Designing a minibinder against a phage tail assembly chaperone

Our target is a bacterial entry annotated as phage tail assembly chaperone protein E, or 41 or 14, possibly just one domain of it.

Target sequence: MAYQIEVKQIKPFPVAEFEVTVSGKTQTTHIVSLEESYFKKLTEGRITAEKLVYLSFEFLLDREPNTSILKRFNLREINHYFPEYENEIVTMF

The binder is a helical protein of 92 residues, and it starts as: NFLMSLEEMDELAQAVKNAAKAEDAEALEELIEELEELMAEAEEAMAELAELIASADDEYREYYEELYNRYRWQYRFLEYYLEYAKRKLRQL

A model of the two together, with the target as the first chain:
């Protein structure tokens, strides 16, 4: 299933927010918060915050349709619901 | 309302991991029962929300859909740790 993912930062750190638009069969919009400490812990500076959010939606869309992704969540929540997330996402940098 | 906070999810996950590390069969059995109960509650909540979504005015449908998706994701968490706990118990 092919999706188009657009990521736009709408609030700066230390708690950044991103508006993510996913276009597939239907279009959905999501607001994702990202704490600076979590971003640095997870990426160790290897990629940008926008890229991390983009890759995270690729991870989610491999597992869920966009209509089943939460409309508003903190990026750190993904690992609670998908325990493989942190191990897999770091291989995608 | 059966939604768990992130803190509650962390505490439950840690309890399962601690019981497994300690090879505590009794604790694992108790946690399996708790996980099964929480999963049944999430399934019941999702079934009720599905009916509400089907009959809702537009104003309320989006709210019910978000709750449904939260329970669906919570169910995924519970299922992971239930399977983990059962596996660890069988290895004892």
């Amino acid at each position: 299933m092919a999706y188009q993912i657009e990521v736009k930062q709408i609030k700066p750190f230390p708690v950044a927010e991103f508006e993510v638009t996913v276009s597939g069969k239907t279009q959905t919009t999501h607001i994702v918060s990202l704490e600076e400490s979590y971003f640095k812990k997870l990426t160790e500076g290897r990629i940008t915050a926008e890229k991390l959010v983009y890759l995270s939606f690729e991870f989610l869309l491999d597992r869920e349709p966009n209509t089943s992704i939460l409309k508003r969540f903190n990026l750190r929540e993904i690992n609670h619901y998908f325990p493989e997330y942190e191990n897999e996402i770091v291989t995608m940098f | 309302n059966f939604l768990m906070s992130l803190e509650e999810m962390d505490e439950l996950a840690q309890a399962v991991k601690n019981a497994a590390k300690a090879e505590d069969a009794e604790a694992l059995e108790e946690l399996i029962e708790e996980l099964e109960e929480l999963m049944a509650e999430a399934e019941e909540a999702m079934a009720e929300l599905a009916e509400l979504i089907a009959s809702a005015d537009d104003e309320y449908r989006e709210y019910y859909e978000e709750l449904y998706n939260r329970y669906r994701w919570q169910y995924r968490f519970l299922e992971y740790y239930l399977e983990y706990a059962k596996r660890k118990l069988r290895q004892l």

The site runs from the target's Leu60 to Glu84. It offers greasy side chains at Leu60, Ile69, Leu70 and Pro83, rings at His80, Tyr81 and Phe82, and charges at Arg63, Glu64, Lys71, Glu77 and Glu84. The binder lays its third helix across this surface, with Trp73 in the middle, while its first helix reaches the target's His80.

Every structure and every effect on binding here is a prediction model's presumably sensible estimate, and none is measured. Each round makes replacements in the incumbent, the best design so far. Residues belong to the binder unless I assign them to the target.

Round 1. We change leucine 6 to arginine and phenylalanine 77 to serine, and the design ranks lower. In the incumbent, Leu6 rests against the target's Glu77 and His80, while Phe77 grazes the target's His80 and Tyr81. The model cannot place the variant reliably. Losing hydrophobic cover over those rings may be the cost, but we cannot separate the replacements.

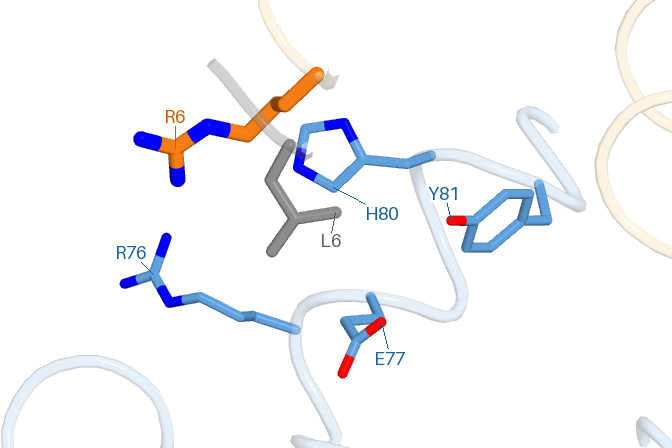
Leucine 6 to arginine near the target's Arg76, Glu77, His80 and Tyr81, with the old side chain gray, the new one orange and target residues blue. In every panel, a dashed line is a polar contact in that particular model; some don't hold up in repeat predictions, and the text doesn't count them.

Round 2. With aspartate 10 to alanine and phenylalanine 77 to glutamine, the predicted effect is strongly negative. Asp10 hydrogen-bonds to the target's His80, which alanine's methyl group cannot do, and glutamine puts a polar amide where a ring was. Either could matter, and there is no trustworthy complex to inspect.

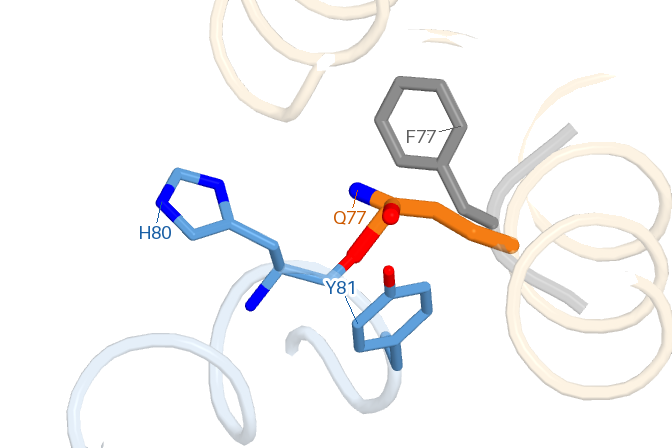
Phenylalanine 77 to glutamine, beside the target's His80 and Tyr81.

Round 3. Next come leucine 6 to valine, glutamate 66 to isoleucine and glutamine 74 to arginine, which together rank worse. Valine has less reach than leucine, and isoleucine's side chain cannot hydrogen-bond to the backbone of the target's Lys71, as Glu66 does. Gln74 only brushes the target's Tyr81. The variant's placement is uncertain, so the cause stays open.

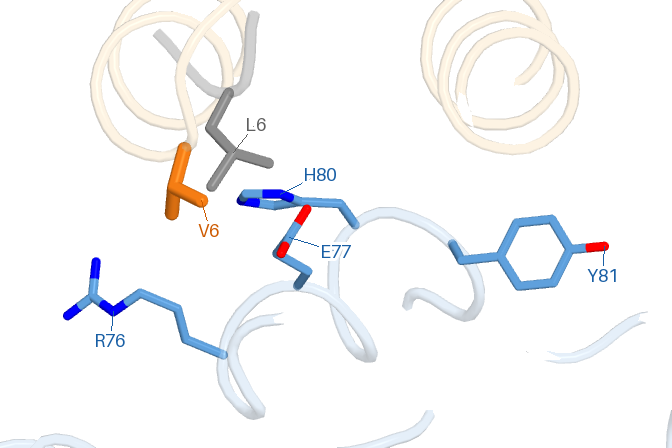
Leucine 6 to valine, with the target's Arg76, Glu77, His80 and Tyr81.

Round 4. Changing aspartate 10 to valine, phenylalanine 77 to glutamate and tyrosine 80 to phenylalanine makes the design much less likely to bind, by the model. Tyr80 lies against the target's Pro83, and phenylalanine keeps that ring. The other replacements remove a hydrogen-bonding group and bring charge toward the target's aromatic residues, plausible costs that we cannot check without a dependable complex.

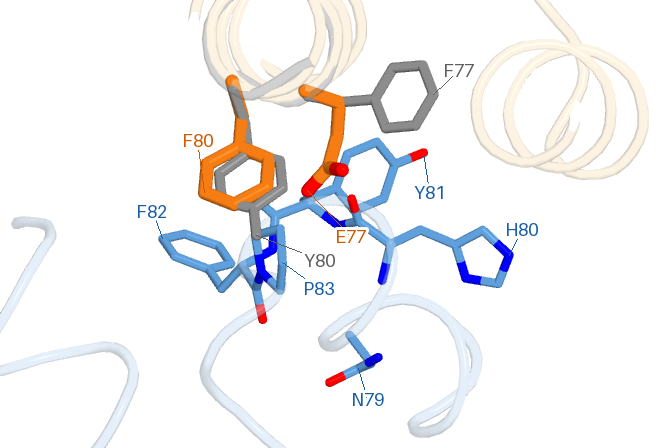
Tyrosine 80 to phenylalanine and phenylalanine 77 to glutamate, with the variant laid onto the earlier design's pose, near the target's Asn79 through Pro83.

Round 5. Here we try glutamate 62 to alanine, and the ranking is essentially unchanged. The salt bridge to the target's Lys71 disappears, while Arg72 and Trp73 gain hydrogen bonds to the target's Ser68 backbone and Glu64, respectively. The bridge seems dispensable, or else is compensated. The starting design remains the incumbent.

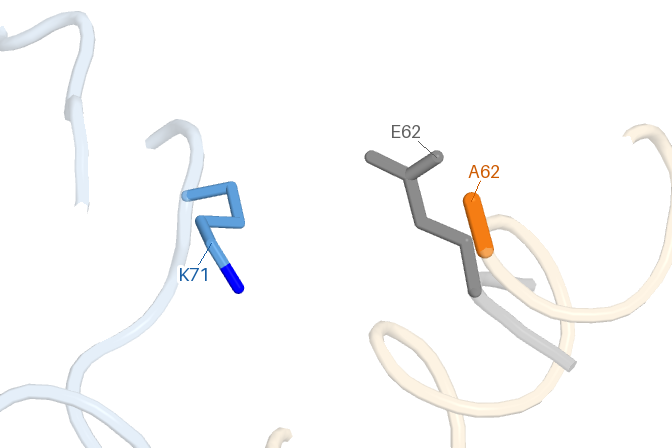
Glutamate 62 to alanine, next to the target's Lys71.

Round 6. We change arginine 76 to histidine, and the design ranks far higher, becoming the incumbent. Arginine forms a salt bridge with the target's Glu84, but also sits near the target's positive Arg63. Histidine stays against the target's Phe82 and hydrogen-bonds to its Glu84. Being mostly neutral, it probably keeps the useful contacts without the repulsion. Leu6 and Arg70 also gain contact with the target's Tyr81.

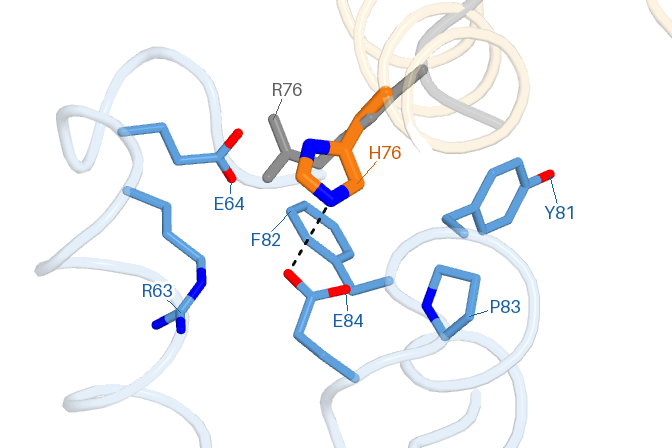
Arginine 76 to histidine, among the target's Arg63, Glu64 and Tyr81 through Glu84.

Round 7. The replacements are leucine 6 to alanine, arginine 70 to methionine and phenylalanine 77 to tyrosine, and the design ranks far worse. All these positions touch the target's Tyr81 in the incumbent. Methionine cannot reproduce Arg70's hydrogen bond to that residue or its salt bridge to the target's Glu77. That is one candidate explanation, since no convincing arrangement emerges.

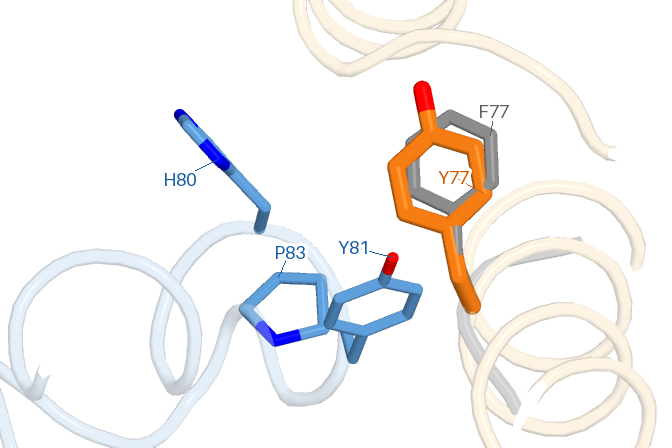
Phenylalanine 77 to tyrosine, by the target's His80, Tyr81 and Pro83.

Round 8. On its own, tyrosine 80 to leucine is predicted to bind much more weakly. Leucine still touches the target's Pro83, but Leu6 and Arg70 lose their contacts with the target's Tyr81. Aromatic rings stack well against proline, so I infer that this position needs a flat face as well as greasiness.

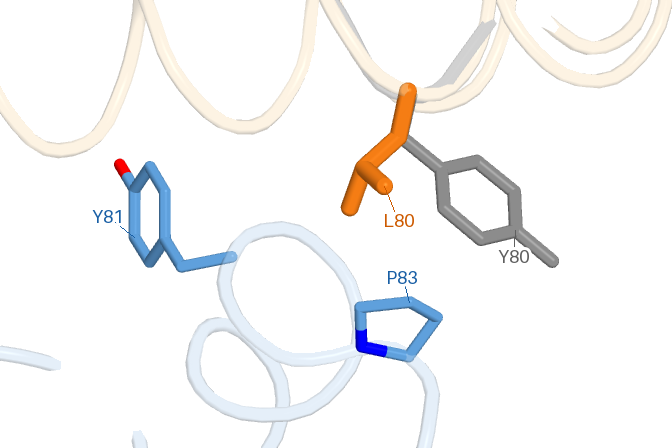
Tyrosine 80 to leucine, with the old binder laid onto the new pose, beside the target's Tyr81 and Pro83.

Round 9. Now take aspartate 10 to arginine, tyrosine 80 to asparagine and tyrosine 81 to arginine, whose predicted effect is heavily negative. Arg10 still hydrogen-bonds to the target's His80, and Asn80 adds a bond to the target's Tyr81 backbone. Positions 80 and 81 still touch the target's Pro83, but neither now offers a ring, which may outweigh the added bond.

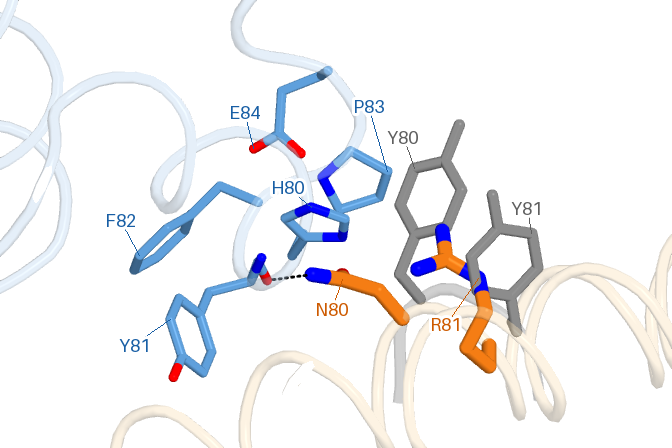
Tyrosine 80 to asparagine and tyrosine 81 to arginine, facing the target's His80 through Glu84.

Round 10. We change glutamine 74 to arginine, and the design ranks far lower. Where glutamine hardly reaches the target's Tyr81, arginine leans on it and forms a hydrogen bond. However, Arg70 loses its salt bridge to the target's Glu77, and Glu66 its hold on the target's Leu70 and Lys71 backbone. A new contact can apparently cost more by disturbing its neighbours than it earns.

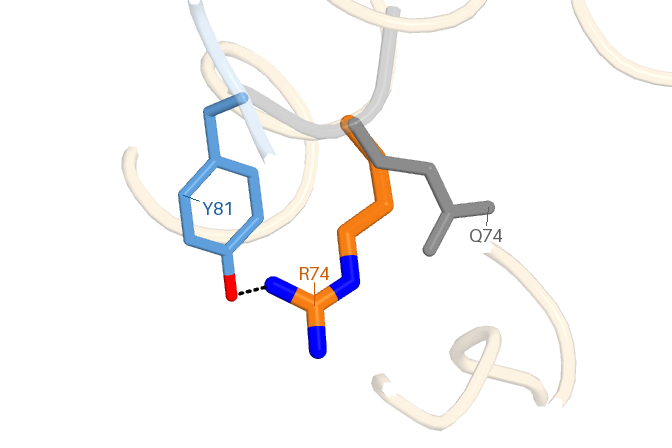
Glutamine 74 to arginine, alongside the target's Tyr81.

Round 11. Pairing asparagine 69 to tyrosine with tyrosine 80 to glutamate leaves the design far less likely to bind, by the model. Tyr69 stays against the target's Ser68 but lacks asparagine's hydrogen bond to the target's Thr67 backbone. Glu80 gives up the ring and brings negative charge near the target's Glu84. Both could contribute.

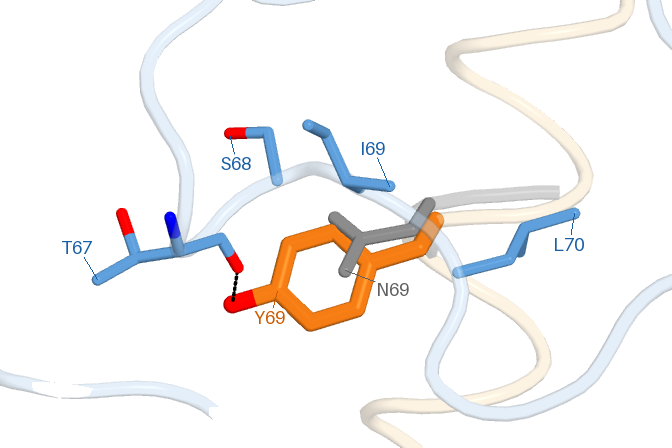
Asparagine 69 to tyrosine, along the target's Thr67 through Leu70.

Round 12. With histidine 76 to glutamine, the design ranks much worse. Glutamine still meets the target's Phe82, but the hydrogen bond to the target's Glu84 is gone, as is Phe77's backbone bond to the target's Tyr81. So neutrality is not enough. Histidine's compact ring probably holds its hydrogen-bonding group where it is needed.

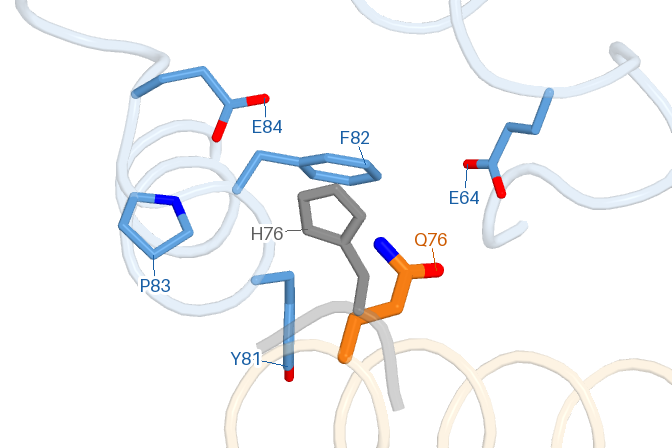
Histidine 76 to glutamine, with the target's Glu64 and Tyr81 through Glu84.

Round 13. We combine arginine 70 to lysine, tryptophan 73 to isoleucine and tyrosine 81 to tryptophan, and the result is predicted to bind far more weakly. Trp73 nestles among the target's Leu60, Leu70, Phe73, Ile78, Tyr81 and Phe82, a space isoleucine could hardly fill. That is my main suspect, although the replacements come together and the model finds no secure placement.

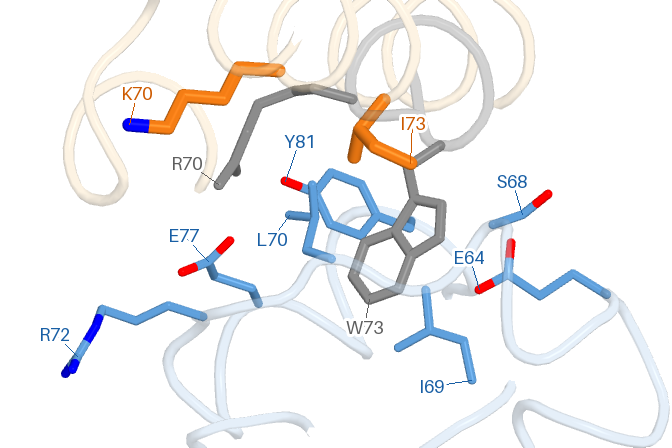
Tryptophan 73 to isoleucine and arginine 70 to lysine, near the target's Glu64, Ser68, Ile69, Leu70, Arg72, Glu77 and Tyr81.

Round 14. For arginine 72 to isoleucine and tyrosine 80 to arginine, the predicted effect is large and negative. Isoleucine cannot keep the salt bridge to the target's Glu64, and arginine removes a ring from the target's Pro83. The complex is too uncertain to tell us which matters more.

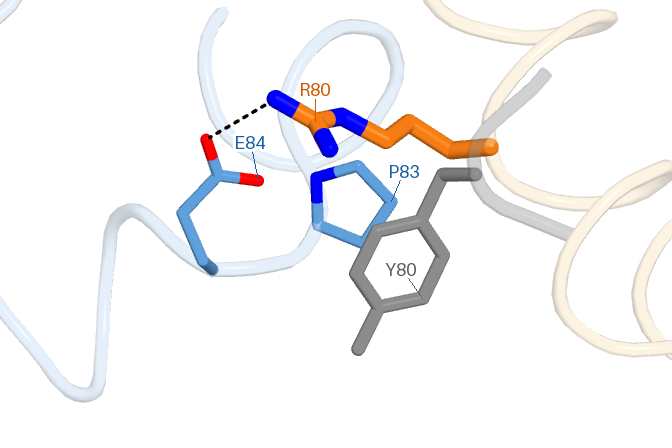
Tyrosine 80 to arginine, near the target's Pro83 and Glu84.

Round 15. We change leucine 52 to isoleucine and asparagine 69 to isoleucine; the design ranks higher and takes over as incumbent. Position 52 has no lasting target contact either way. Ile69 trades the hydrogen bond to the target's Thr67 backbone for contact spanning the target's Ser68, Ile69 and Leu70. Trp73 also gains contacts there, while Glu66 loosens. Better hydrophobic fit is the likely reason, though neither replacement is tested alone.

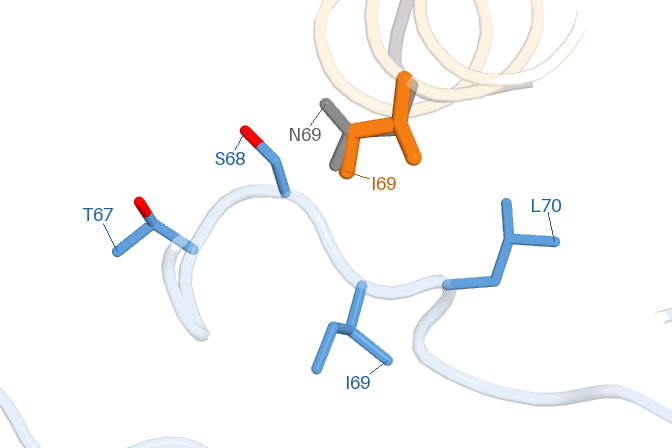
Asparagine 69 to isoleucine, against the target's Thr67 through Leu70.

Round 16. Leucine 6 to glutamate, isoleucine 69 to asparagine and histidine 76 to arginine together rank far lower. Glu6 gains a salt bridge to the target's Arg76 but leaves the target's Tyr81. Asn69 touches only the target's Ser68, and our own Arg76 again sits near the target's Arg63. Undoing earlier replacements plausibly explains much of the drop, leaving glutamate's share unknown.

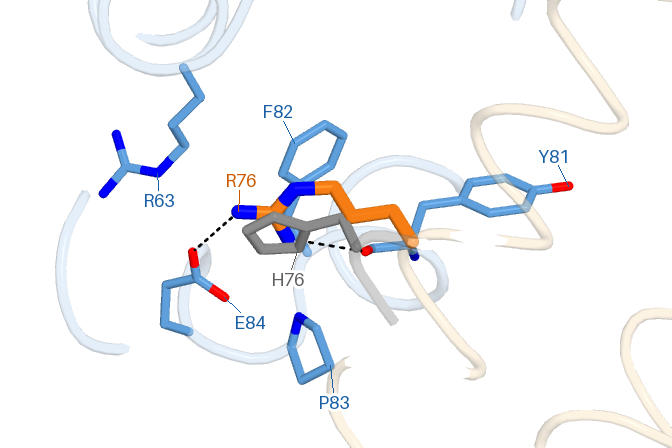
Histidine 76 to arginine, with the target's Arg63 and Tyr81 through Glu84.

Round 17. We try methionine 9 to isoleucine, phenylalanine 77 to tyrosine and tyrosine 80 to leucine, and the design is predicted to bind much more weakly. Ile9 keeps methionine's contacts with the target's His80 and Tyr81. Position 77 loses its backbone bond to that tyrosine, and both Leu80 and His76 lose the target's Glu84. Leu80 is costly alone in round 8, so it may be responsible here.

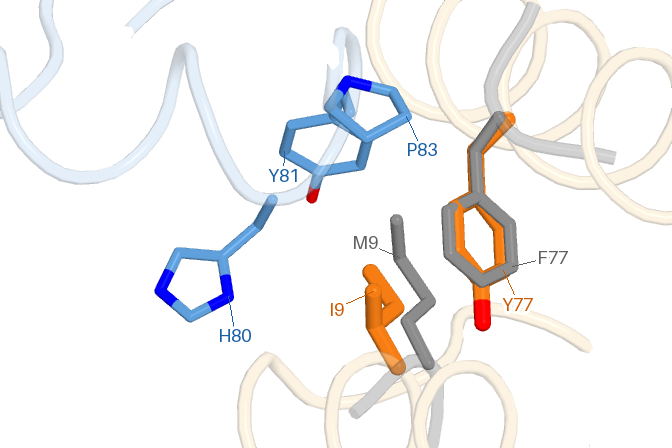
Phenylalanine 77 to tyrosine and methionine 9 to isoleucine, around the target's His80, Tyr81 and Pro83.

Round 18. Taken alone, tyrosine 80 to glutamate ranks worse. Tyrosine lies across the target's Pro83 and Glu84, whereas glutamate keeps the proline contact but sets one acid beside another. Lost stacking and repulsion probably both count.

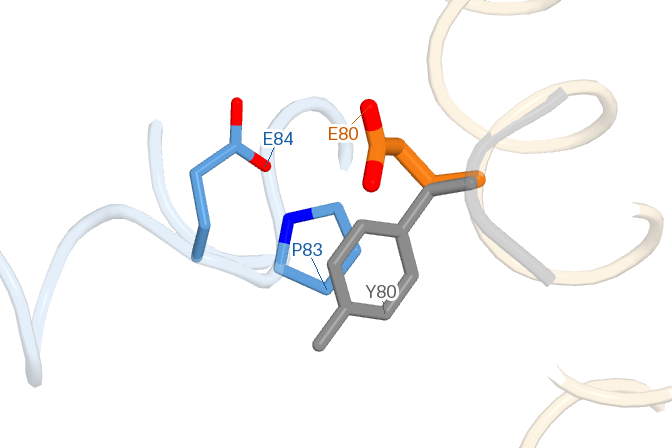
Tyrosine 80 to glutamate, beside the target's Pro83 and Glu84.

Round 19. We change methionine 9 to leucine, glutamate 66 to glutamine and tyrosine 68 to serine, and the design is more likely to bind, by the model, so it becomes the incumbent. Leu9 keeps the contacts with the target's His80 and Tyr81, and position 68 stays off the interface. Where Glu66 had only fleeting contact, Gln66 rests against the target's Lys71 and hydrogen-bonds to its backbone. An amide can donate to a backbone carbonyl, which may help, but the credit belongs to the group.

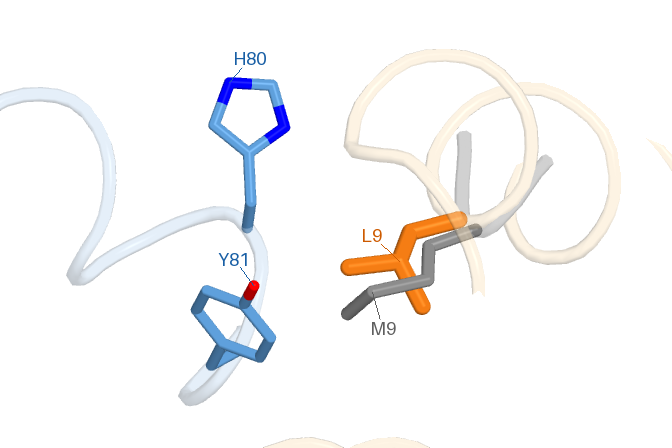
Methionine 9 to leucine, against the target's His80 and Tyr81.

That design is our best overall. It carries the replacements from rounds 6, 15 and 19, ranks far higher than the start, and has a confidently predicted interface.

Final sequence: NFLMSLEELDELAQAVKNAAKAEDAEALEELIEELEELMAEAEEAMAELAEIIASADDEYREYYEQLSIRYRWQYHFLEYYLEYAKRKLRQL

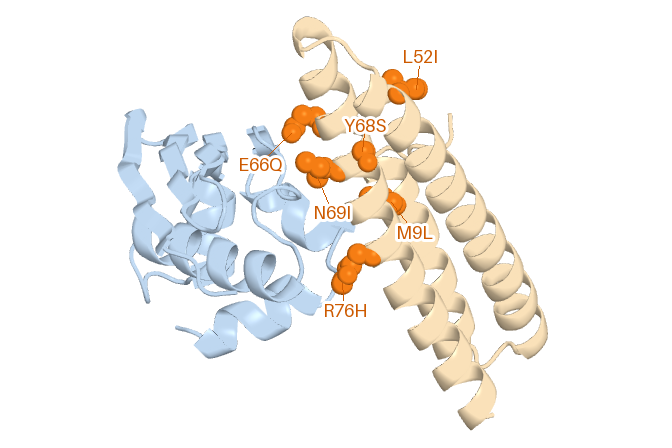
The final complex, with the target pale blue, the binder pale orange and side chains that differ from the start as orange spheres.

So what does this target want? The predictions favor a large aromatic at binder position 73, filling the hydrophobic centre, with isoleucine at 69 covering the target's Ile69 and Leu70. They favor leucines at 6 and 9 and phenylalanine at 77 around the target's His80 and Tyr81. Those preferences come from combined replacements and contacts. The evidence is more direct for histidine at 76, meeting the target's Phe82 and Glu84, and for tyrosine at 80, over the target's Pro83, which our Tyr81 also touches.

Around this core, the favored design matches Asp10 to the target's His80, Gln66 to its Lys71 backbone, Arg70 to its Glu77 and Tyr81, and Arg72 to its Glu64, while the salt bridge from Glu62 looks optional. The predictions argue against arginine at 74, arginine or glutamine at 76, and non-aromatic side chains at 80. More broadly, they disfavor placing a charge beside a like charge on the target, or gaining a polar contact at the expense of the surrounding fit.